Q: The target is a DUF306 domain-containing protein from Marinobacter.

Target sequence: MELKKFLAVSAVSSAIFLSACANTPGATDNDVTTENLIRGGEWVVDDISGKGIIDSSRVSIVFMEGNKVGGSSSCNRYSGEYQLNGSEFTVGENMASTRMACAPALMNQEESFLKLLMHVNQARFGDHGELLLSTPEGETIRAFQSSPKP

Starting minibinder: GARVKLYLPDGEYVEIDVSGLLDLGDEEAADFVRSFFRLLFRDYSPEEVERIWREFEPKFREFLRERRRRRRQ

Computed backbone of the complex, before any changes:
Amino acid sequence: MELKKFLAVSAVSSAIFLSACANTPGATDNDVTTENLIRGGEWVVDDISGKGIIDSSRVSIVFMEGNKVGGSSSCNRYSGEYQLNGSEFTVGENMASTRMACAPALMNQEESFLKLLMHVNQARFGDHGELLLSTPEGETIRAFQSSPKP
Amino acid sequence: GARVKLYLPDGEYVEIDVSGLLDLGDEEAADFVRSFFRLLFRDYSPEEVERIWREFEPKFREFLRERRRRRRQ
């Protein structure tokens, strides 16, 4: 009597658990997930629309819980919000930043970076684990992890 | 734009541009900027960041209230 009751409950519970394990989200290695964006820590930008980063400057992207994004834009620090749905990646209009002046070339790099970041619509990983953000027009931001985790 | 002064521990300040937050409610805007402080002051201790936020928050909330009053004119 009691064995049959326990068997039915156990079977239902096991079936639910197996169903959850069958999902392999992002079966390809190039798919971006929120977990992998956050685990990357500080993503250091090395290319903005085909241009390298000015020596001794830093452009970076940090992803945080609650869909928060921010980092260094060269002269300043910035913060915003992002959305990720599959490969579709967007940065929302809500943004805060510091406003410090610096050398004109650095301010130009900063403006170029933030303009592109606000226009991207796609995110993927490249073959070497680099983060590639792209605009509908095909312009890209490329970033690498600053320090790989063991 | 809409700029608010943030005073640093050494007595200097930096301006923060919050023009992108003016359509948020006050609590949402405050939460946004509090989150920004974690990125801005990554190298500071949690105690120091909280002290900076406690000093800044009332000034920021007054700034938001004043902007709302001016828009109603």

A: All structures and binding outcomes here are computed predictions, not measurements.

Q: What does D17N+F36H do to the binder?

A: It is predicted to bind far more weakly than the starting design, which remains the reference. N17 keeps its backbone hydrogen bond to target S97. On the binder's helix, H36 forms hydrogen bonds with target S79 and G80 but gives up phenylalanine's contacts with R77, Y78, A96 and S97. Polar bonds may be a poor substitute for that nonpolar cover, though neither edit is isolated.

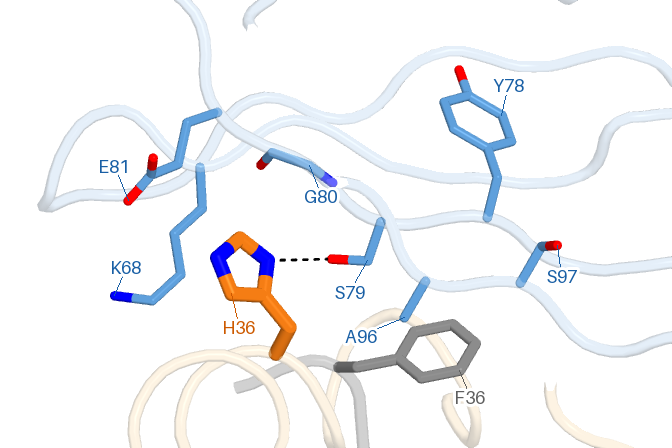
F36H near target K68, S79, G80 and A96, with the old side chain gray, the new one orange and target residues blue. Each close-up shows one of several predicted models, with close polar atoms joined by dashes; only those that persist from model to model count as bonds in the text.

Q: How about F32I+Y44A?

A: Predicted binding is stronger, and this mutant becomes the reference. F32 lay across target S79 to E81 and N94 to A96. The smaller I32 sits against K68, S79 and E81, with a backbone hydrogen bond to S79. Binder S35 now reaches target M64 and K68, and binder G20 bonds to target N94, so the helix may settle better. Loop position 44 has no lasting contact either way, but Y44A could still contribute.

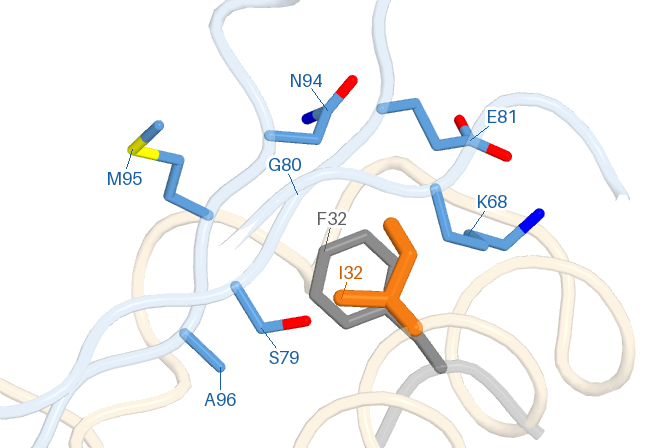
F32I among target K68, S79, E81 and N94.

Q: What happens with I16R+R38Y?

A: The pair is predicted to be severely damaging. I16, on the binder's second strand, only grazed target A96 and S97, while helix residue R38 rested on target M64. The mutant cannot be placed reliably on the target, so there are no new contacts to explain the loss.

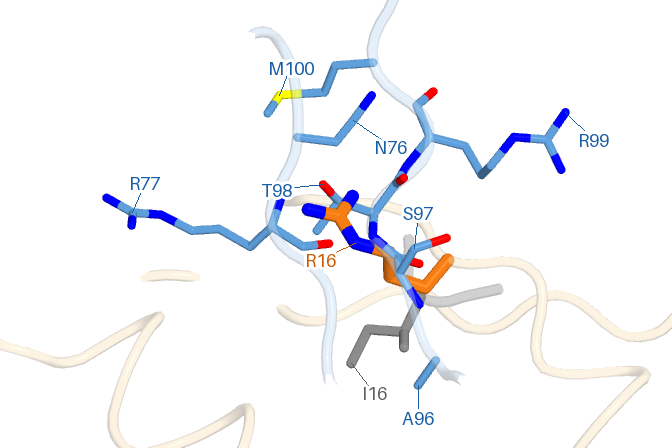
I16R, overlaid on the reference pose, near target A96, S97 and T98.

Q: And D17L+F36Q?

A: Predicted binding is far weaker, again without a trustworthy pose. In the reference, strand residue D17 forms a salt bridge with target R99, and F36 covers target R77 to S79 and A96 to T98. Leucine cannot form that bridge, and glutamine, like histidine earlier, makes position 36 more polar. Either could matter.

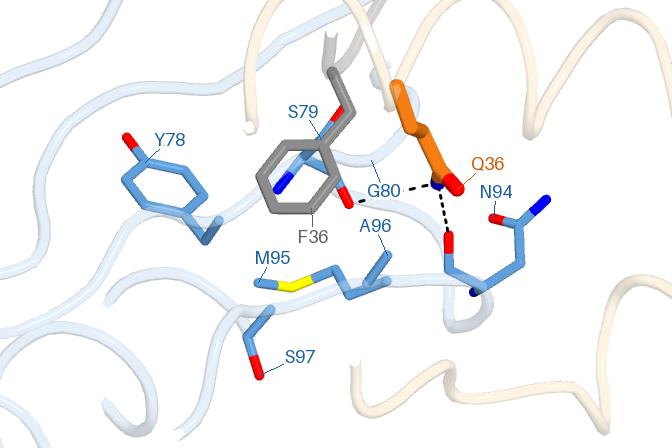
F36Q beside target Y78, S79, A96 and S97.

Q: How does D31Y+R38Y fare?

A: It is predicted to bind much more weakly. On the helix, Y31 makes fuller contact with target K68 than aspartate did, but Y38 loses arginine's hold on target M64. Binder G20 also loses its bond to target N94, and F36 leaves target A96. These changes suggest a shifted fit without showing which tyrosine is responsible.

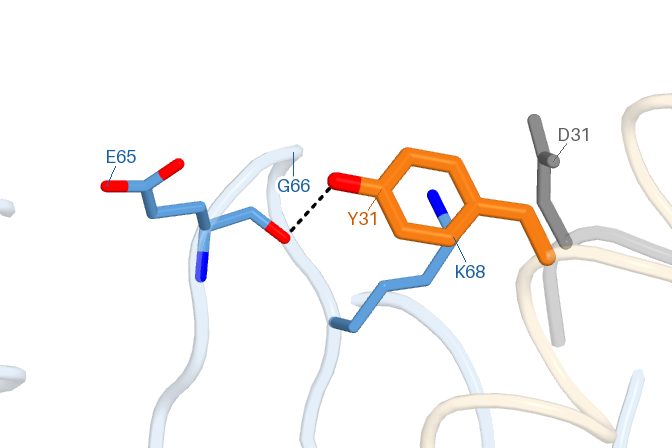
D31Y with target E65, G66 and K68.

Q: What about S35A+F36L?

A: This mutant is predicted to be advantageous and becomes the reference, keeping F32I+Y44A. A35 touches target M64 and K68 as serine did, and L36 retains phenylalanine's partners except target T98. Along the helix, I32 gains target N94, L39 gains G71, and L40 gains T98. A smaller but still nonpolar residue at 36 may let the neighbours close in, and alanine generally favors a helix, so either edit could help.

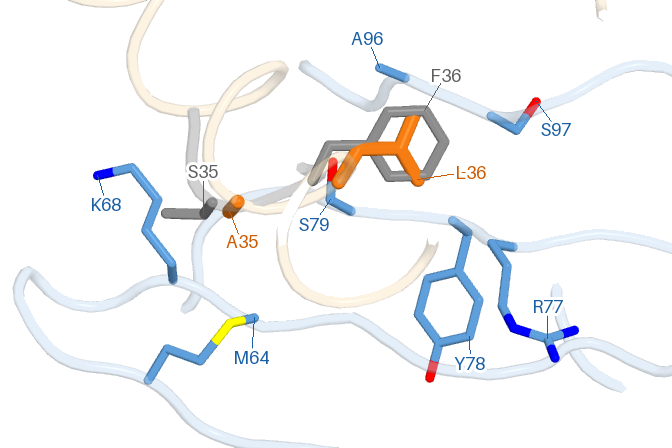
S35A+F36L against target M64, K68, Y78, S79 and A96.

Q: What comes of G20E+L40Y?

A: The pair is predicted to be tolerated, with no gain, so the reference stays. In the binder's loop, E20 leans against target N94 where glycine made a backbone hydrogen bond. Y40 keeps leucine's contacts with target R77 and T98, suggesting room for a ring at this end of the helix.

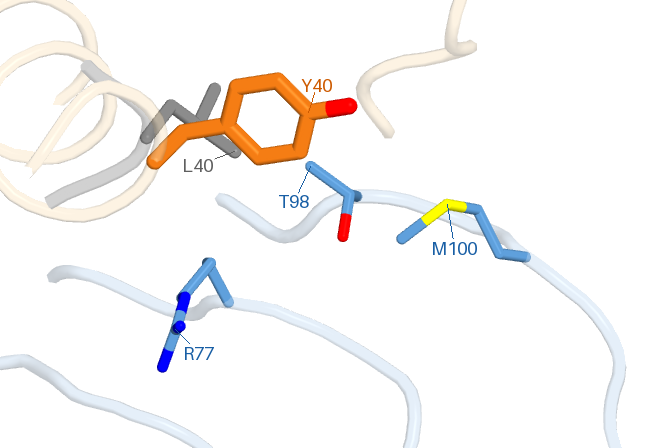
L40Y next to target R77, T98 and M100.

Q: And D17Y+A35M?

A: Predicted binding is weaker. M35 reaches beyond alanine's partners to target V62, V69, G70 and S79. However, Y17 cannot keep the salt bridge to target R99, and binder E15 loses its backbone hydrogen bond to that residue. The disrupted strand pairing may outweigh the added contact, or methionine may crowd the helix.

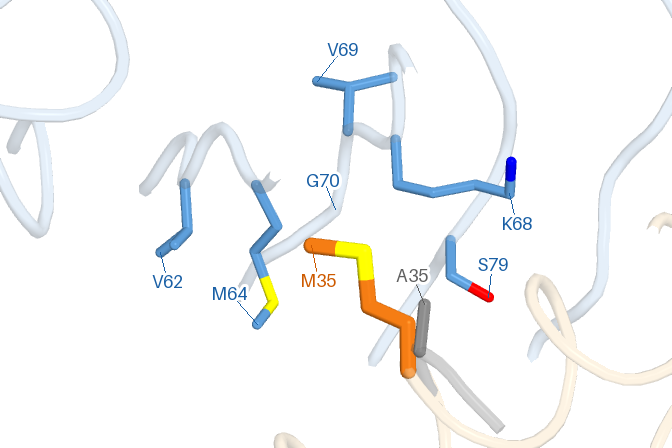
A35M amid target V62, M64, K68, G70 and S79.

Q: Where does L21R+D31M land?

A: Predicted binding is about the same, and the edits are not kept. Loop residue L21 lay against target N94 and M95, whereas R21 touches E93 and makes a backbone hydrogen bond to N94. Binder S19 pairs with the backbone of target M95 as G20 lets go of N94, which looks like an even exchange. M31, like aspartate, only brushes target K68.

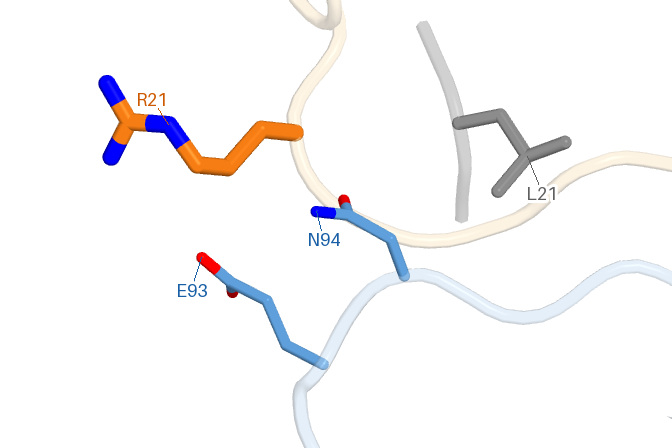
L21R near target E93 and N94, with the earlier binder overlaid on the new pose.

Q: What is the effect of L21Q+L39W?

A: It is predicted to be damaging. L39 fitted against target V62, M64, G70 and G71. W39 hydrogen-bonds to the G71 backbone and reaches target E42 and R77, but leaves M64 and G70. Q21 trades leucine's packing for a backbone bond to target N94. Since arginine made a similar trade without an overall penalty, the bulky tryptophan is the likelier cause.

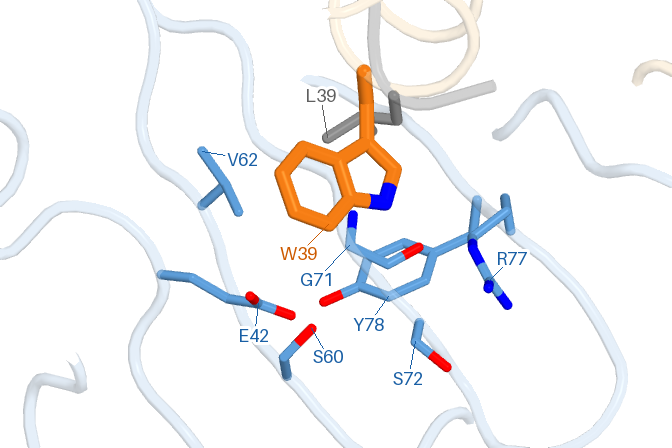
L39W with target E42, V62, G71 and R77.

Q: How about V14T+L39I?

A: These edits are predicted to be tolerated, leaving the reference unchanged. I39 keeps all of leucine's partners and adds target R77, so a similarly sized aliphatic chain seems to suit this patch. On the strand, T14 loses valine's contact with target M100 and only skims T98, at no evident net cost.

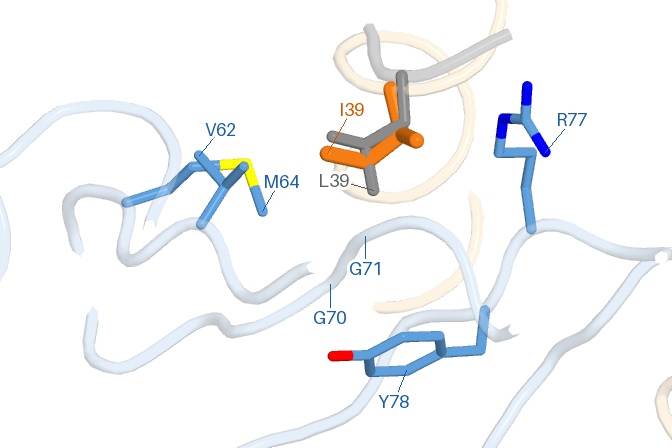
L39I against target V62, M64, G70, G71 and R77.

Q: What does V14F+D17Y do?

A: The mutant is predicted to bind more weakly. Despite its size, F14 hardly reaches target T98 and loses M100. Y17 keeps the backbone bond to target S97, but the salt bridge and binder E15's backbone bond to target R99 both disappear. The same losses in both D17Y mutants point toward that tyrosine.

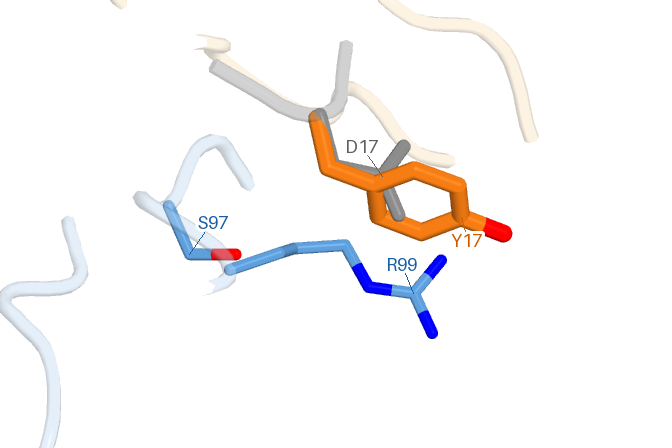
D17Y beside target S97 and R99.

Q: And L21D+I32H?

A: Predicted binding is far weaker. D21 loses target M95 and scarcely meets N94. H32 keeps the backbone bond to target S79, but its packing shifts from K68 and S79 toward G80, and binder A35 loses target M64. A polar ring may seat the helix poorly, and aspartate may be unwelcome near target E93, but the effects cannot be separated.

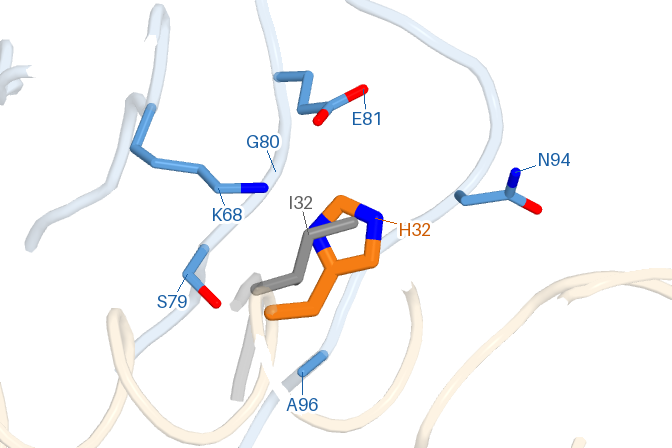
I32H among target K68, S79, G80, E81 and N94.

Q: How does D17N+L39I compare?

A: It is predicted to bind about as tightly as the reference, which stands. N17 loses the salt bridge but still lies against target R99 and bonds to the S97 backbone, while I39 again adds target R77. The charge at 17 therefore looks dispensable here, making F36H the likelier problem in the first mutant.

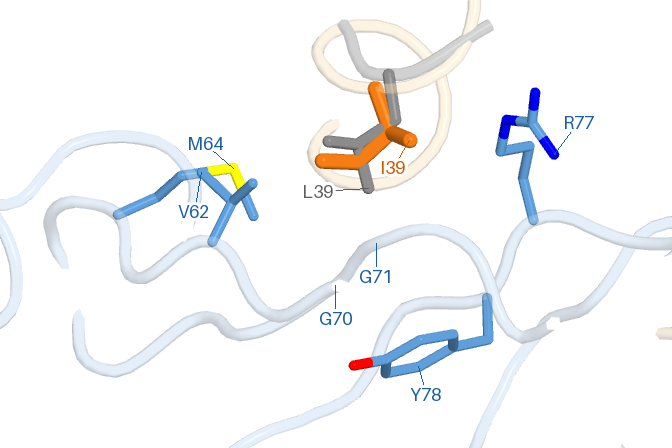
L39I surrounded by target V62, M64, G71, R77 and Y78.

Q: What about L24H+L40W?

A: The pair is predicted to be tolerated but is not carried forward. Loop residue H24 meets target N94 as leucine did, and binder E28 replaces G20 as a hydrogen-bond partner of N94. W40 keeps target R77 and T98 and extends to M100, so bulk seems to fit there without a net benefit.

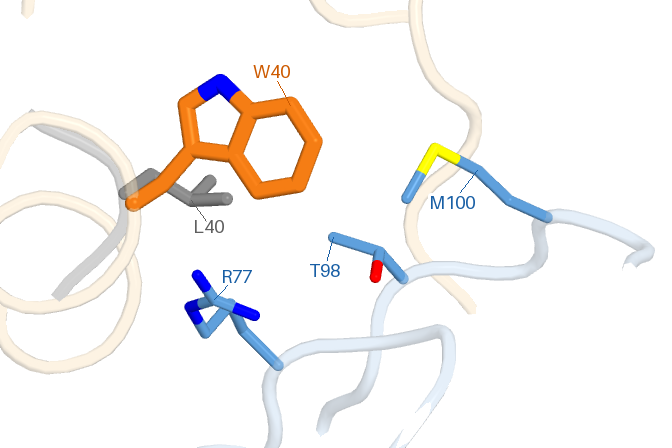
L40W near target R77, T98 and M100.

Q: And L24S+L40H, at the same positions?

A: Predicted binding is essentially unchanged, so the reference holds. The short S24 nearly loses target N94, which again bonds to binder E28. H40 touches target R77, T98 and M100, just as tryptophan did. Neither position appears to depend on leucine.

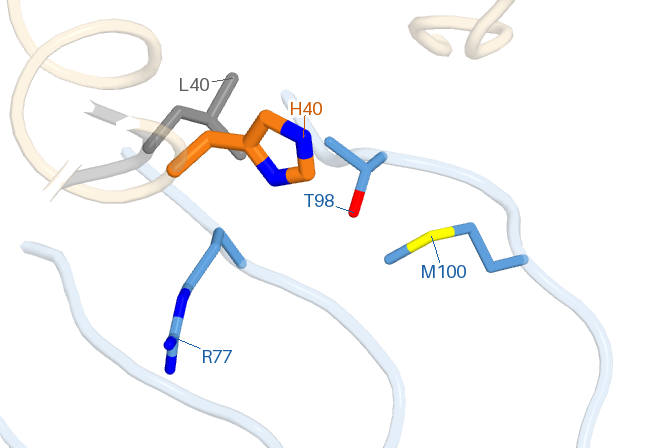
L40H alongside target R77, T98 and M100.

Q: What happens with L21M+V33M?

A: This mutant is predicted to be tolerated and does not replace the reference. M21 shifts from leucine's target partners, N94 and M95, to M95 and A96, plausibly giving similar nonpolar cover. Helix position 33 only grazes target A96 with either side chain.

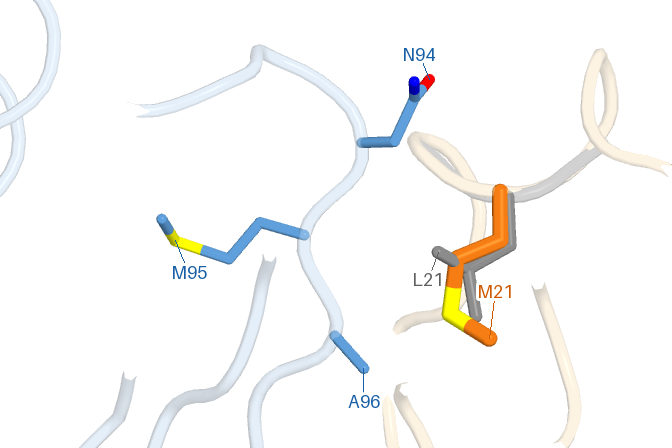
L21M with target N94, M95 and A96.

Q: How does L24F+D31G fare?

A: Predicted binding stays level, and the reference is retained. F24 takes over leucine's contact with target N94, whose hydrogen bond again passes from binder G20 to E28. G31 is as marginal to target K68 as aspartate was, suggesting that D31 adds little to the interface.

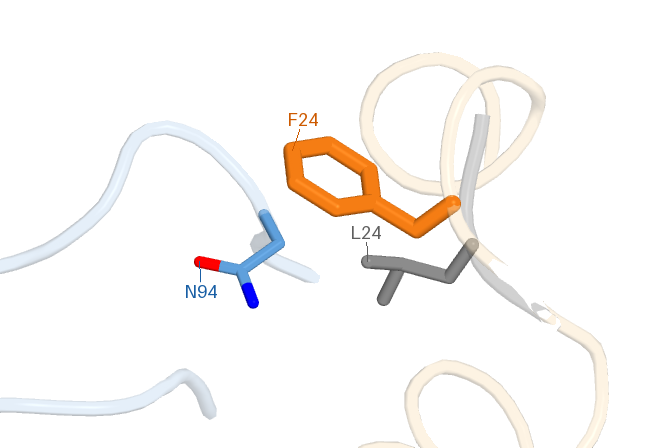
L24F beside target N94.

Q: Which design comes out best overall?

A: The one carrying F32I+S35A+F36L+Y44A. It is predicted to bind far more tightly than the start, with a confidently modelled interface.

Final sequence: GARVKLYLPDGEYVEIDVSGLLDLGDEEAADIVRALFRLLFRDASPEEVERIWREFEPKFREFLRERRRRRRQ

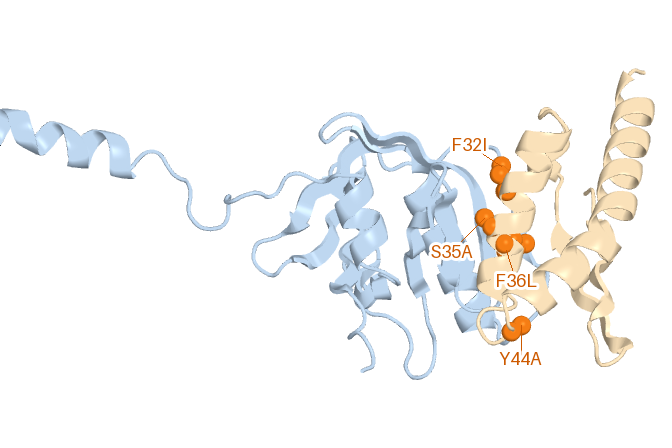
The whole final complex, with the target pale blue, the binder pale orange and side chains that differ from the start as orange spheres.

Q: So what does this target want from a binder?

A: The predictions favor a helix with compact nonpolar side chains lying across the target's strands. That means isoleucine at binder 32 against target K68, S79, E81 and N94, alanine at 35 by M64 and K68, leucine at 36 over R77 to S79, A96 and S97, and leucine or isoleucine at 39 on V62, M64, G70 and G71. They also favor backbone pairing of binder E15 and D17 with target R99 and S97, with asparagine acceptable at 17. Binder positions 24 and 40 accept varied side chains, and 21 accepts leucine, methionine or arginine.

The predictions argue against histidine or glutamine at binder 36, tyrosine at 17 and tryptophan at 39, along with I16R+R38Y, D31Y+R38Y and L21D+I32H. The shared R38Y makes the arginine on target M64 look worth keeping. Because the edits all come in pairs, each single-residue preference remains an inference.